# A nanobody against a bacterial DUF192 domain-containing protein

The surface this nanobody covers on its target, a bacterial DUF192 domain-containing protein, is built from a short stretch of helix, hydrophobic side chains on neighbouring strands, and glycine-rich loops. It offers both greasy patches to pack against and exposed backbone to hydrogen bond with.

Target sequence: MTLETSWLSWGEAKLSIEVAFSLEDKLQGLSGRPFLPEDQGLLFLFDPPERAGVGMQGVGFPLSVAFLSDAFKILAFHDLMPDDPEVLVAPQPIRAFLEVNQGWFERKGLQVGDHLAFTEQARWIRPPRRMGFV

Starting nanobody (VHH): QVQLVESGGGLVQAGGSLRLSCAASGSLFSILTFGWYRQAPGKQRELVAAIDSGGTTEYADSVKGRFTLSRDNAKNTVYLQMNSLKPEDTAVYYCNVQNRVSYWGQGTQVTVSS

Predicted complex (target, then binder):
Amino acid sequence: MTLETSWLSWGEAKLSIEVAFSLEDKLQGLSGRPFLPEDQGLLFLFDPPERAGVGMQGVGFPLSVAFLSDAFKILAFHDLMPDDPEVLVAPQPIRAFLEVNQGWFERKGLQVGDHLAFTEQARWIRPPRRMGFV
Amino acid sequence: QVQLVESGGGLVQAGGSLRLSCAASGSLFSILTFGWYRQAPGKQRELVAAIDSGGTTEYADSVKGRFTLSRDNAKNTVYLQMNSLKPEDTAVYYCNVQNRVSYWGQGTQVTVSS
């Protein structure tokens, strides 16, 4: 299994990411991986946006998750532990969620309301259709 | 997305049996991990049973020996056989895909009368 790589940016900072867009890639996520390098993330991308549920099946290390709006604004942060049986459900439809090592968002000074830039997103997401247009 | 259609709930007397079914859409059934959760009024939702893609099952202590979870890859369906039902098994039962992204059914009511 090979995920496409890309990056997210904010100001002059950036994060190397893998992108999970297909259903199969999203179902797999980081399951079965022994670790995630400190400055890498996995972006789960939804088109259309949806109220995604996130579980920790098969992930053996702590993660932090950010829910991202259609404009890639950070809506919320959540910490997930390996044996947590609960599914975390987004409180509203989201374009994406981003997984990183637990504590990473705090270490980088990211806050709810900050915008991330994903300029390559068009490689996956089709332009939205206008109602009634061909 | 994975759509889940649940069936088999209902009213049964204590000591009785029910079989719940959860049919999953799509071509990815073989890689899915499924769980059954239940939620009684005023209680937190709890995991009852789970089955991974290889058929390995786990059960909550409260149901071990009474409930059996199985999967039929040819029919894209998981089954929860519930035997020796007790009034404390009364709850809404939810089928769930427990992969990194998850999907839920709408739930089916199981009511066990004493």

Residues are numbered sequentially along each chain, without an antibody numbering scheme. All structures and binding outcomes here are computed, and none is measured.

In the starting model, the binder's CDR3 makes most of the contacts, reaching the target's helix (Lys26 to Gln28), its strands (Phe44, Phe46, Phe97, Glu99) and the loop around its Gly55. CDR1 and framework Val2 rest against the helix. Each variant is made from the best design so far and compared with it.

## L32K and V101L

This variant is predicted to bind worse than the starting design. The binder's Leu32, in CDR1, packs on target Leu27, while its Val101, in CDR3, sits among target Lys26, Leu27, Phe44, Phe46 and Phe97. The variant cannot be placed reliably, so its contacts are unknown. Lysine brings a charge to a hydrophobic contact and leucine may crowd the valine's space, but either substitution could be responsible.

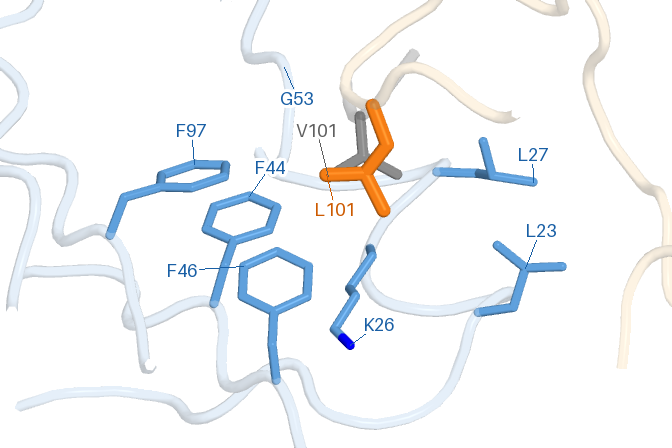
V101L near target Lys26, Leu27, Phe44, Phe46 and Phe97, with the old side chain in gray, the new one in orange and target residues in blue. These views use one predicted model apiece and draw its polar contacts as dashes; some don't hold up in repeat predictions, and the text doesn't count them.

## N99K and R100G

A weaker binder is expected from this CDR3 pair. The binder's Asn99 lies against target Leu27. Its Arg100 packs on target Gln28, Gly29, Phe44 and Val59, hydrogen bonds to the backbone of Leu27 and Gly55, and forms a salt bridge with Glu99. No trustworthy pose emerges for the variant. Glycine removes the arginine's side chain and loosens the loop, a plausible cost, though the lysine may contribute too.

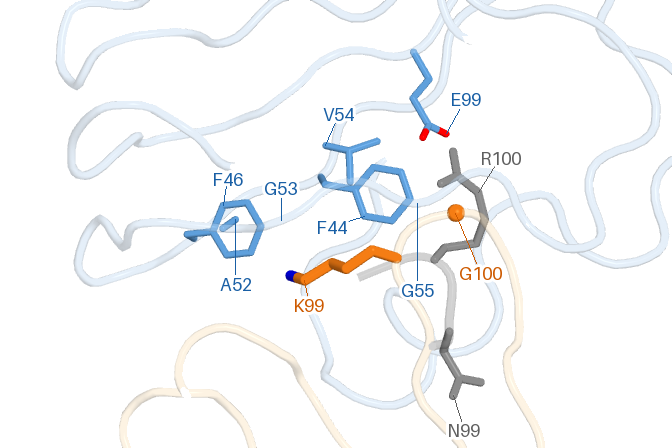
R100G and N99K, with target Phe44, Phe46, Gly55 and Glu99.

## N99M

On its own, N99M is predicted to bind worse. Methionine might seem a good partner for target Leu27, which the binder's Asn99 touches, yet the variant's position on the target is uncertain. Asparagine's compact amide may support the shape of CDR3 in a way a longer, nonpolar chain cannot.

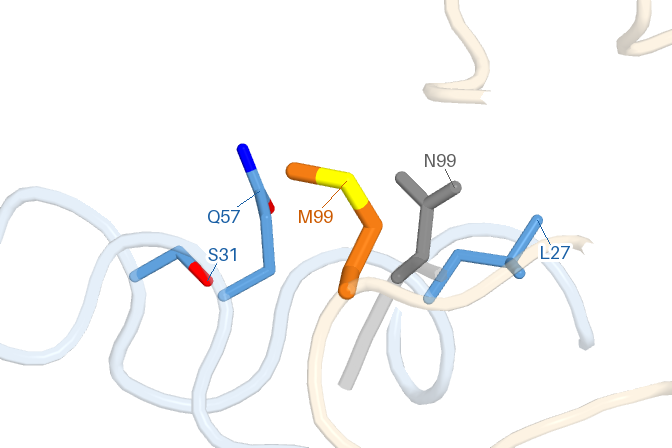
N99M laid onto the earlier design's pose, beside target Leu27, Ser31 and Gln57.

## Q98S

With Q98S, the nanobody is expected to be a weaker binder. Its Gln98, in CDR3, only grazes target Gln57, and the serine variant has no dependable pose. So faint a contact does little to explain the result.

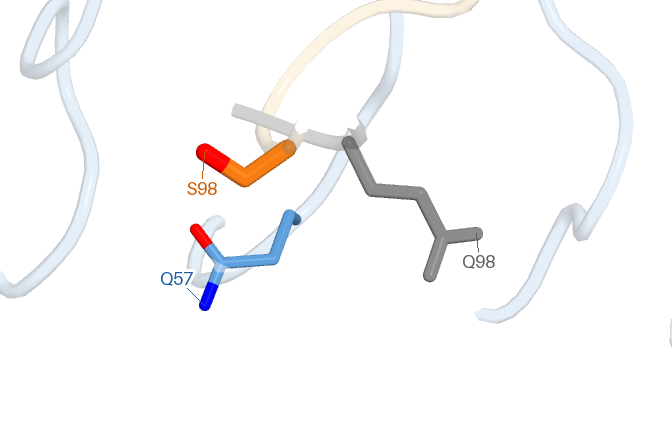
Q98S laid onto the earlier design's pose, next to target Gln57.

## L28R and V101G

Together these substitutions are predicted to make binding worse. The binder's Leu28, in CDR1, rests on target Leu23 and Glu24, and its Val101 occupies the hydrophobic patch around target Phe46. Arginine could in principle pair with Glu24, but the model settles on no clear arrangement. Both substitutions remove hydrophobic side chains from the interface, and their effects cannot be separated.

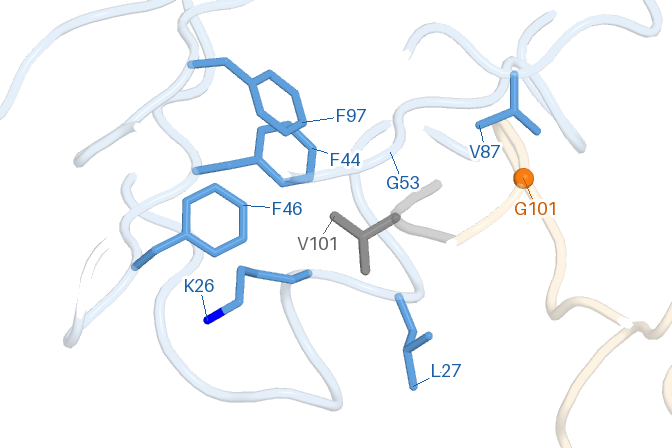
V101G laid onto the earlier design's pose, among target Lys26, Leu27, Phe44, Phe46 and Phe97.

## N99S and S102N

This variant is also expected to be a weaker binder. In the starting design, binder Asn99 touches target Leu27, while binder Ser102 pairs backbone to backbone with target Gly53 and packs on Val87. The new complex is too uncertain to read. Serine may offer too little at position 99, or asparagine may be too bulky at 102.

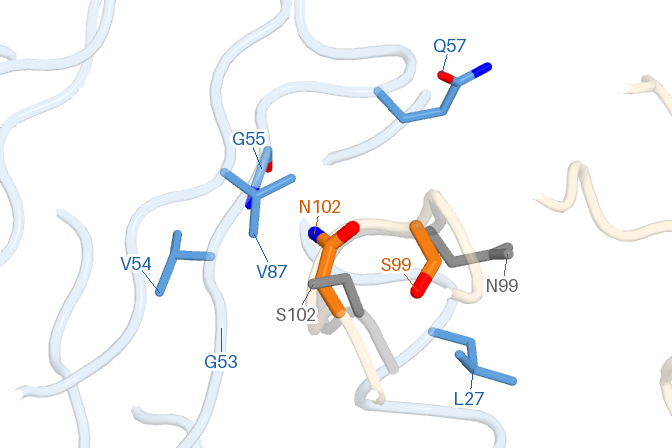
S102N and N99S, with target Leu27, Gly53, Gly55 and Val87.

## R100F

Phenylalanine at CDR3 position 100 is predicted to bind worse than arginine. A ring might suit target Phe44 and Val59, but it cannot replace the hydrogen bond to Gly55 or the salt bridge with Glu99. With no reliable pose to inspect, a reasonable inference is that this site needs a polar tip as well as packing. The starting design remains the best design so far.

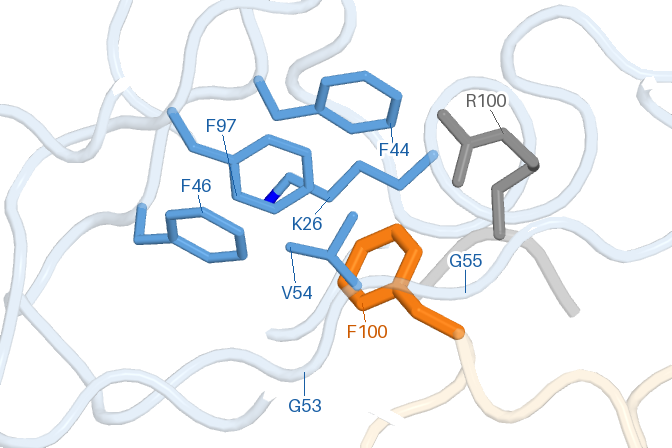
R100F near target Phe44, Phe46, Gly55 and Phe97.

## T56S and R100Q

This pair is predicted to bind far better, and it becomes the best design so far. Binder position 56, in CDR2, makes no consistent target contact as either threonine or serine. Gln100 keeps the arginine's packing and its hydrogen bonds to target Leu27 and Gly55. It trades the salt bridge for a hydrogen bond to target Glu99 and adds one to the backbone of Leu30.

Nearby, new backbone hydrogen bonds join binder Gln98 to target Gln57, Asn99 to Gly55, and Val101 to Lys26. Some packing goes: Val101 leaves target Phe44 and Phe97, and Ser102 leaves Val87. The shorter glutamine, which can both donate and accept hydrogen bonds, may let CDR3 settle closer to the target's backbone. That makes R100Q the likelier cause, although no variant isolates it.

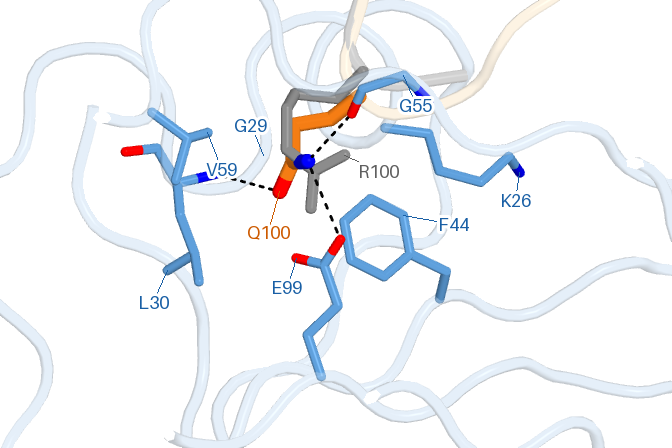
R100Q among target Gly29, Leu30, Phe44, Gly55, Val59 and Glu99.

## V97A

A much weaker binder is expected after V97A. Position 97, at the base of the binder's CDR3, only brushes target Leu27 with either side chain. The pose shifts, however, and CDR1 loses packing: Leu28 from target Leu23, Ile31 from Leu27, and Thr33 from Gln57. Valine probably braces the binder's loops, showing how a residue can matter with almost no contact of its own.

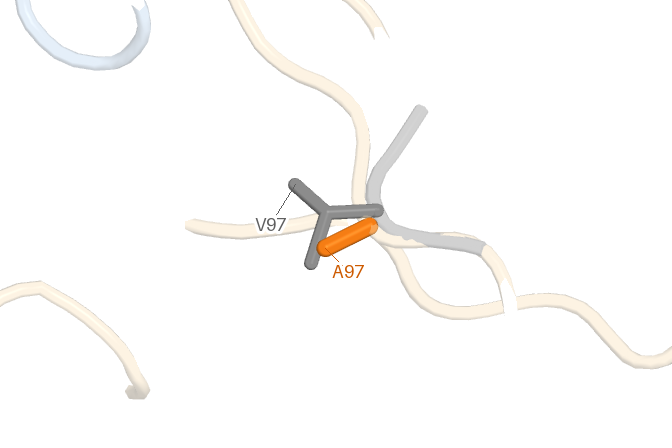
V97A with the old binder laid onto the new pose, where no target residue is close enough to be drawn.

## L32I and T33H

These neighbouring CDR1 substitutions are predicted to bind far worse. Ile32 fails to hold the leucine's contact with target Leu27, while His33 still packs on target Gln57. The binder moves, gaining packing from Val97 to target Leu27, Gln98 to Val87, and Val101 to Phe44. Meanwhile its Leu28 and Ile31 lose their contacts with target Leu23 and Leu27, respectively, and Gln98 loses its backbone bond to Gln57. Either isoleucine's branching or histidine's bulk could be displacing the loop.

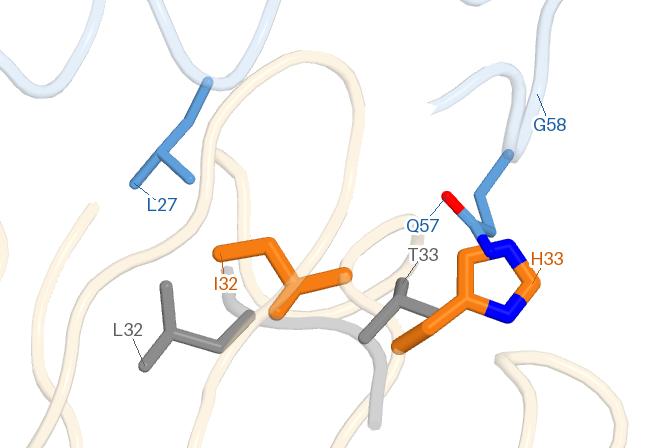
T33H and L32I, with target Leu27, Gln57 and Gly58.

## L32Y and D52L

The prediction for this pair is much worse binding. Binder Leu32 lies on target Leu27, and Asp52, in CDR2, makes only marginal contact with target Gln57. The variant yields no credible pose. Tyrosine may be too large beside the helix, or leucine may disturb a polar spot in CDR2.

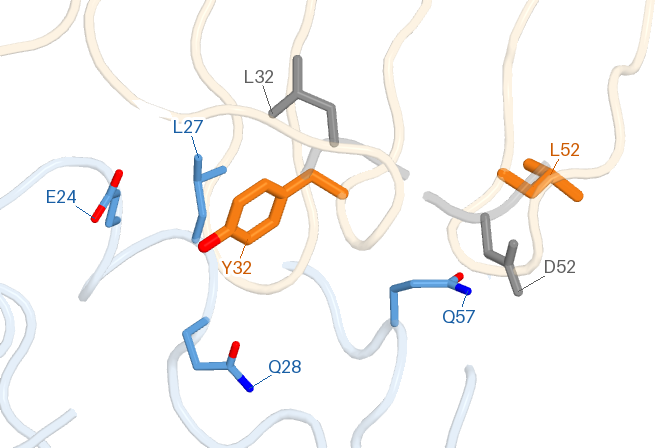
L32Y and D52L, with target Glu24, Leu27, Gln28 and Gln57.

## Q98Y

Q98Y is expected to give a far weaker binder. In the best design so far, the backbone of Gln98 hydrogen bonds to that of target Gln57. Tyrosine has the same backbone atoms, yet the variant's placement is unresolved. Its rigid ring may fit poorly where a flexible chain can adapt.

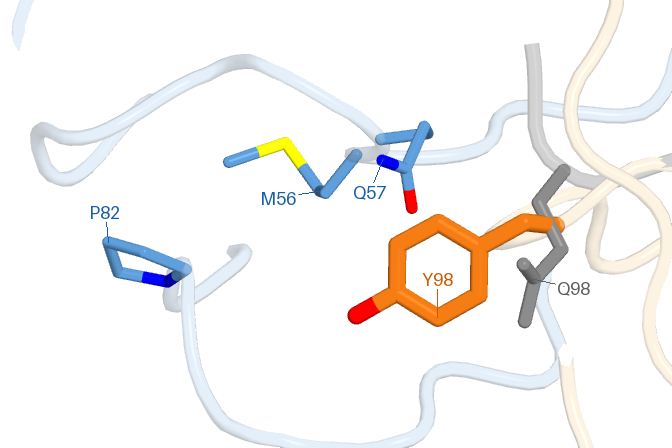
Q98Y laid onto the earlier design's pose, near target Met56, Gln57 and Pro82.

## T33N

This CDR1 substitution is predicted to bind better and joins T56S and R100Q in the best design so far. The binder's Asn33 packs on target Gln57, just as threonine does. A small amide may sit more comfortably against the glutamine, but the contacts themselves show no reason for the gain.

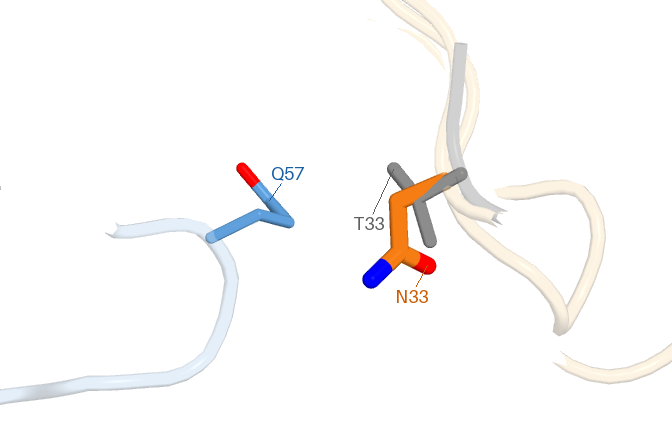
T33N beside target Gln57.

## L28F and L32F

With both CDR1 leucines changed to phenylalanine, the variant is expected to be a weaker binder. The partners stay the same: target Leu23, Glu24 and Leu27 for binder position 28, and Leu27 for position 32. The contacts therefore leave the decline unexplained, though one or both flat rings may match the helix less well than leucine.

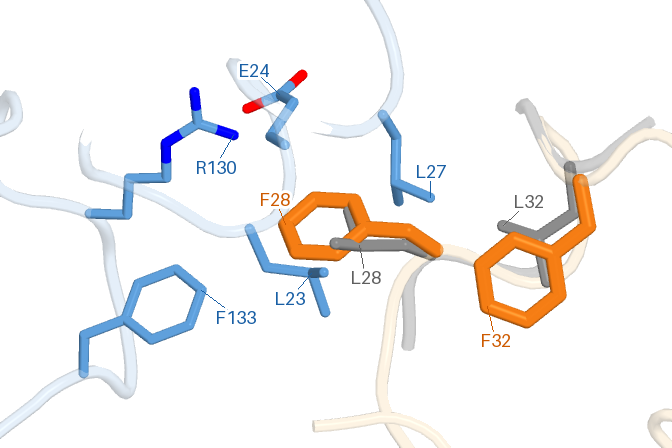
L28F and L32F, with target Leu23, Glu24, Leu27, Arg130 and Phe133.

## F34M and Q98R

This variant is predicted to bind better, and both substitutions are kept. Binder position 34, in CDR1, has no lasting target contact before or after. Arg98 retains the backbone bond to target Gln57 and adds a further hydrogen bond and packing against that residue. A long, flexible hydrogen-bond donor seems to suit this spot, consistent with the poorer results for serine and tyrosine. Met34 could still contribute from within the nanobody, so the credit belongs to the pair.

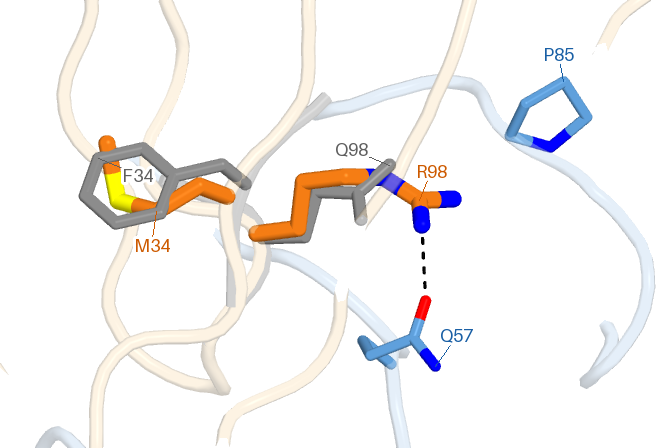
Q98R and F34M, with target Gln57 and Pro85.

## The final design

The best design overall carries T33N, F34M, T56S, Q98R and R100Q. It is predicted to bind far better than the start, and its interface is modelled with confidence.

Final sequence: QVQLVESGGGLVQAGGSLRLSCAASGSLFSILNMGWYRQAPGKQRELVAAIDSGGSTEYADSVKGRFTLSRDNAKNTVYLQMNSLKPEDTAVYYCNVRNQVSYWGQGTQVTVSS

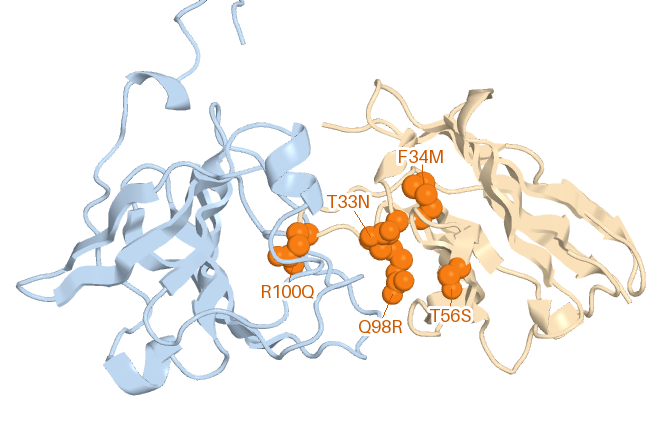
The whole final complex, with the target in pale blue, the binder in pale orange and side chains that differ from the start as orange spheres.

## What this target wants from a binder

The predictions favor a CDR3 whose residues 98 to 102 hydrogen bond along the target's backbone at Lys26, Leu27, Gly53, Gly55 and Gln57. At its centre, binder position 100 does best with glutamine, packing on target Phe44 and Val59 while its polar tip reaches Leu30 and Glu99. A salt bridge there appears unnecessary. Around it, the favored binder residues are a compact Asn99, a small hydrophobic Val101 against target Phe46, and a small Ser102.

Target Gln57 is best met by polar side chains, Asn33 and Arg98. The target's helix, especially Leu23 and Leu27, is covered by the binder's aliphatic Val2, Leu28, Ile31 and Leu32, together with Tyr103. Framework Tyr37, Leu47 and Trp104 complete the interface at target Pro85 and Val87.

The predictions argue against aromatic rings at binder positions 98 and 100, serine at 98, methionine at 99, and trimming Val97 to alanine. Replacing Leu28, Leu32 or Val101, or putting glycine at 100, also looks unfavorable, with the caution that those substitutions were tested only in pairs.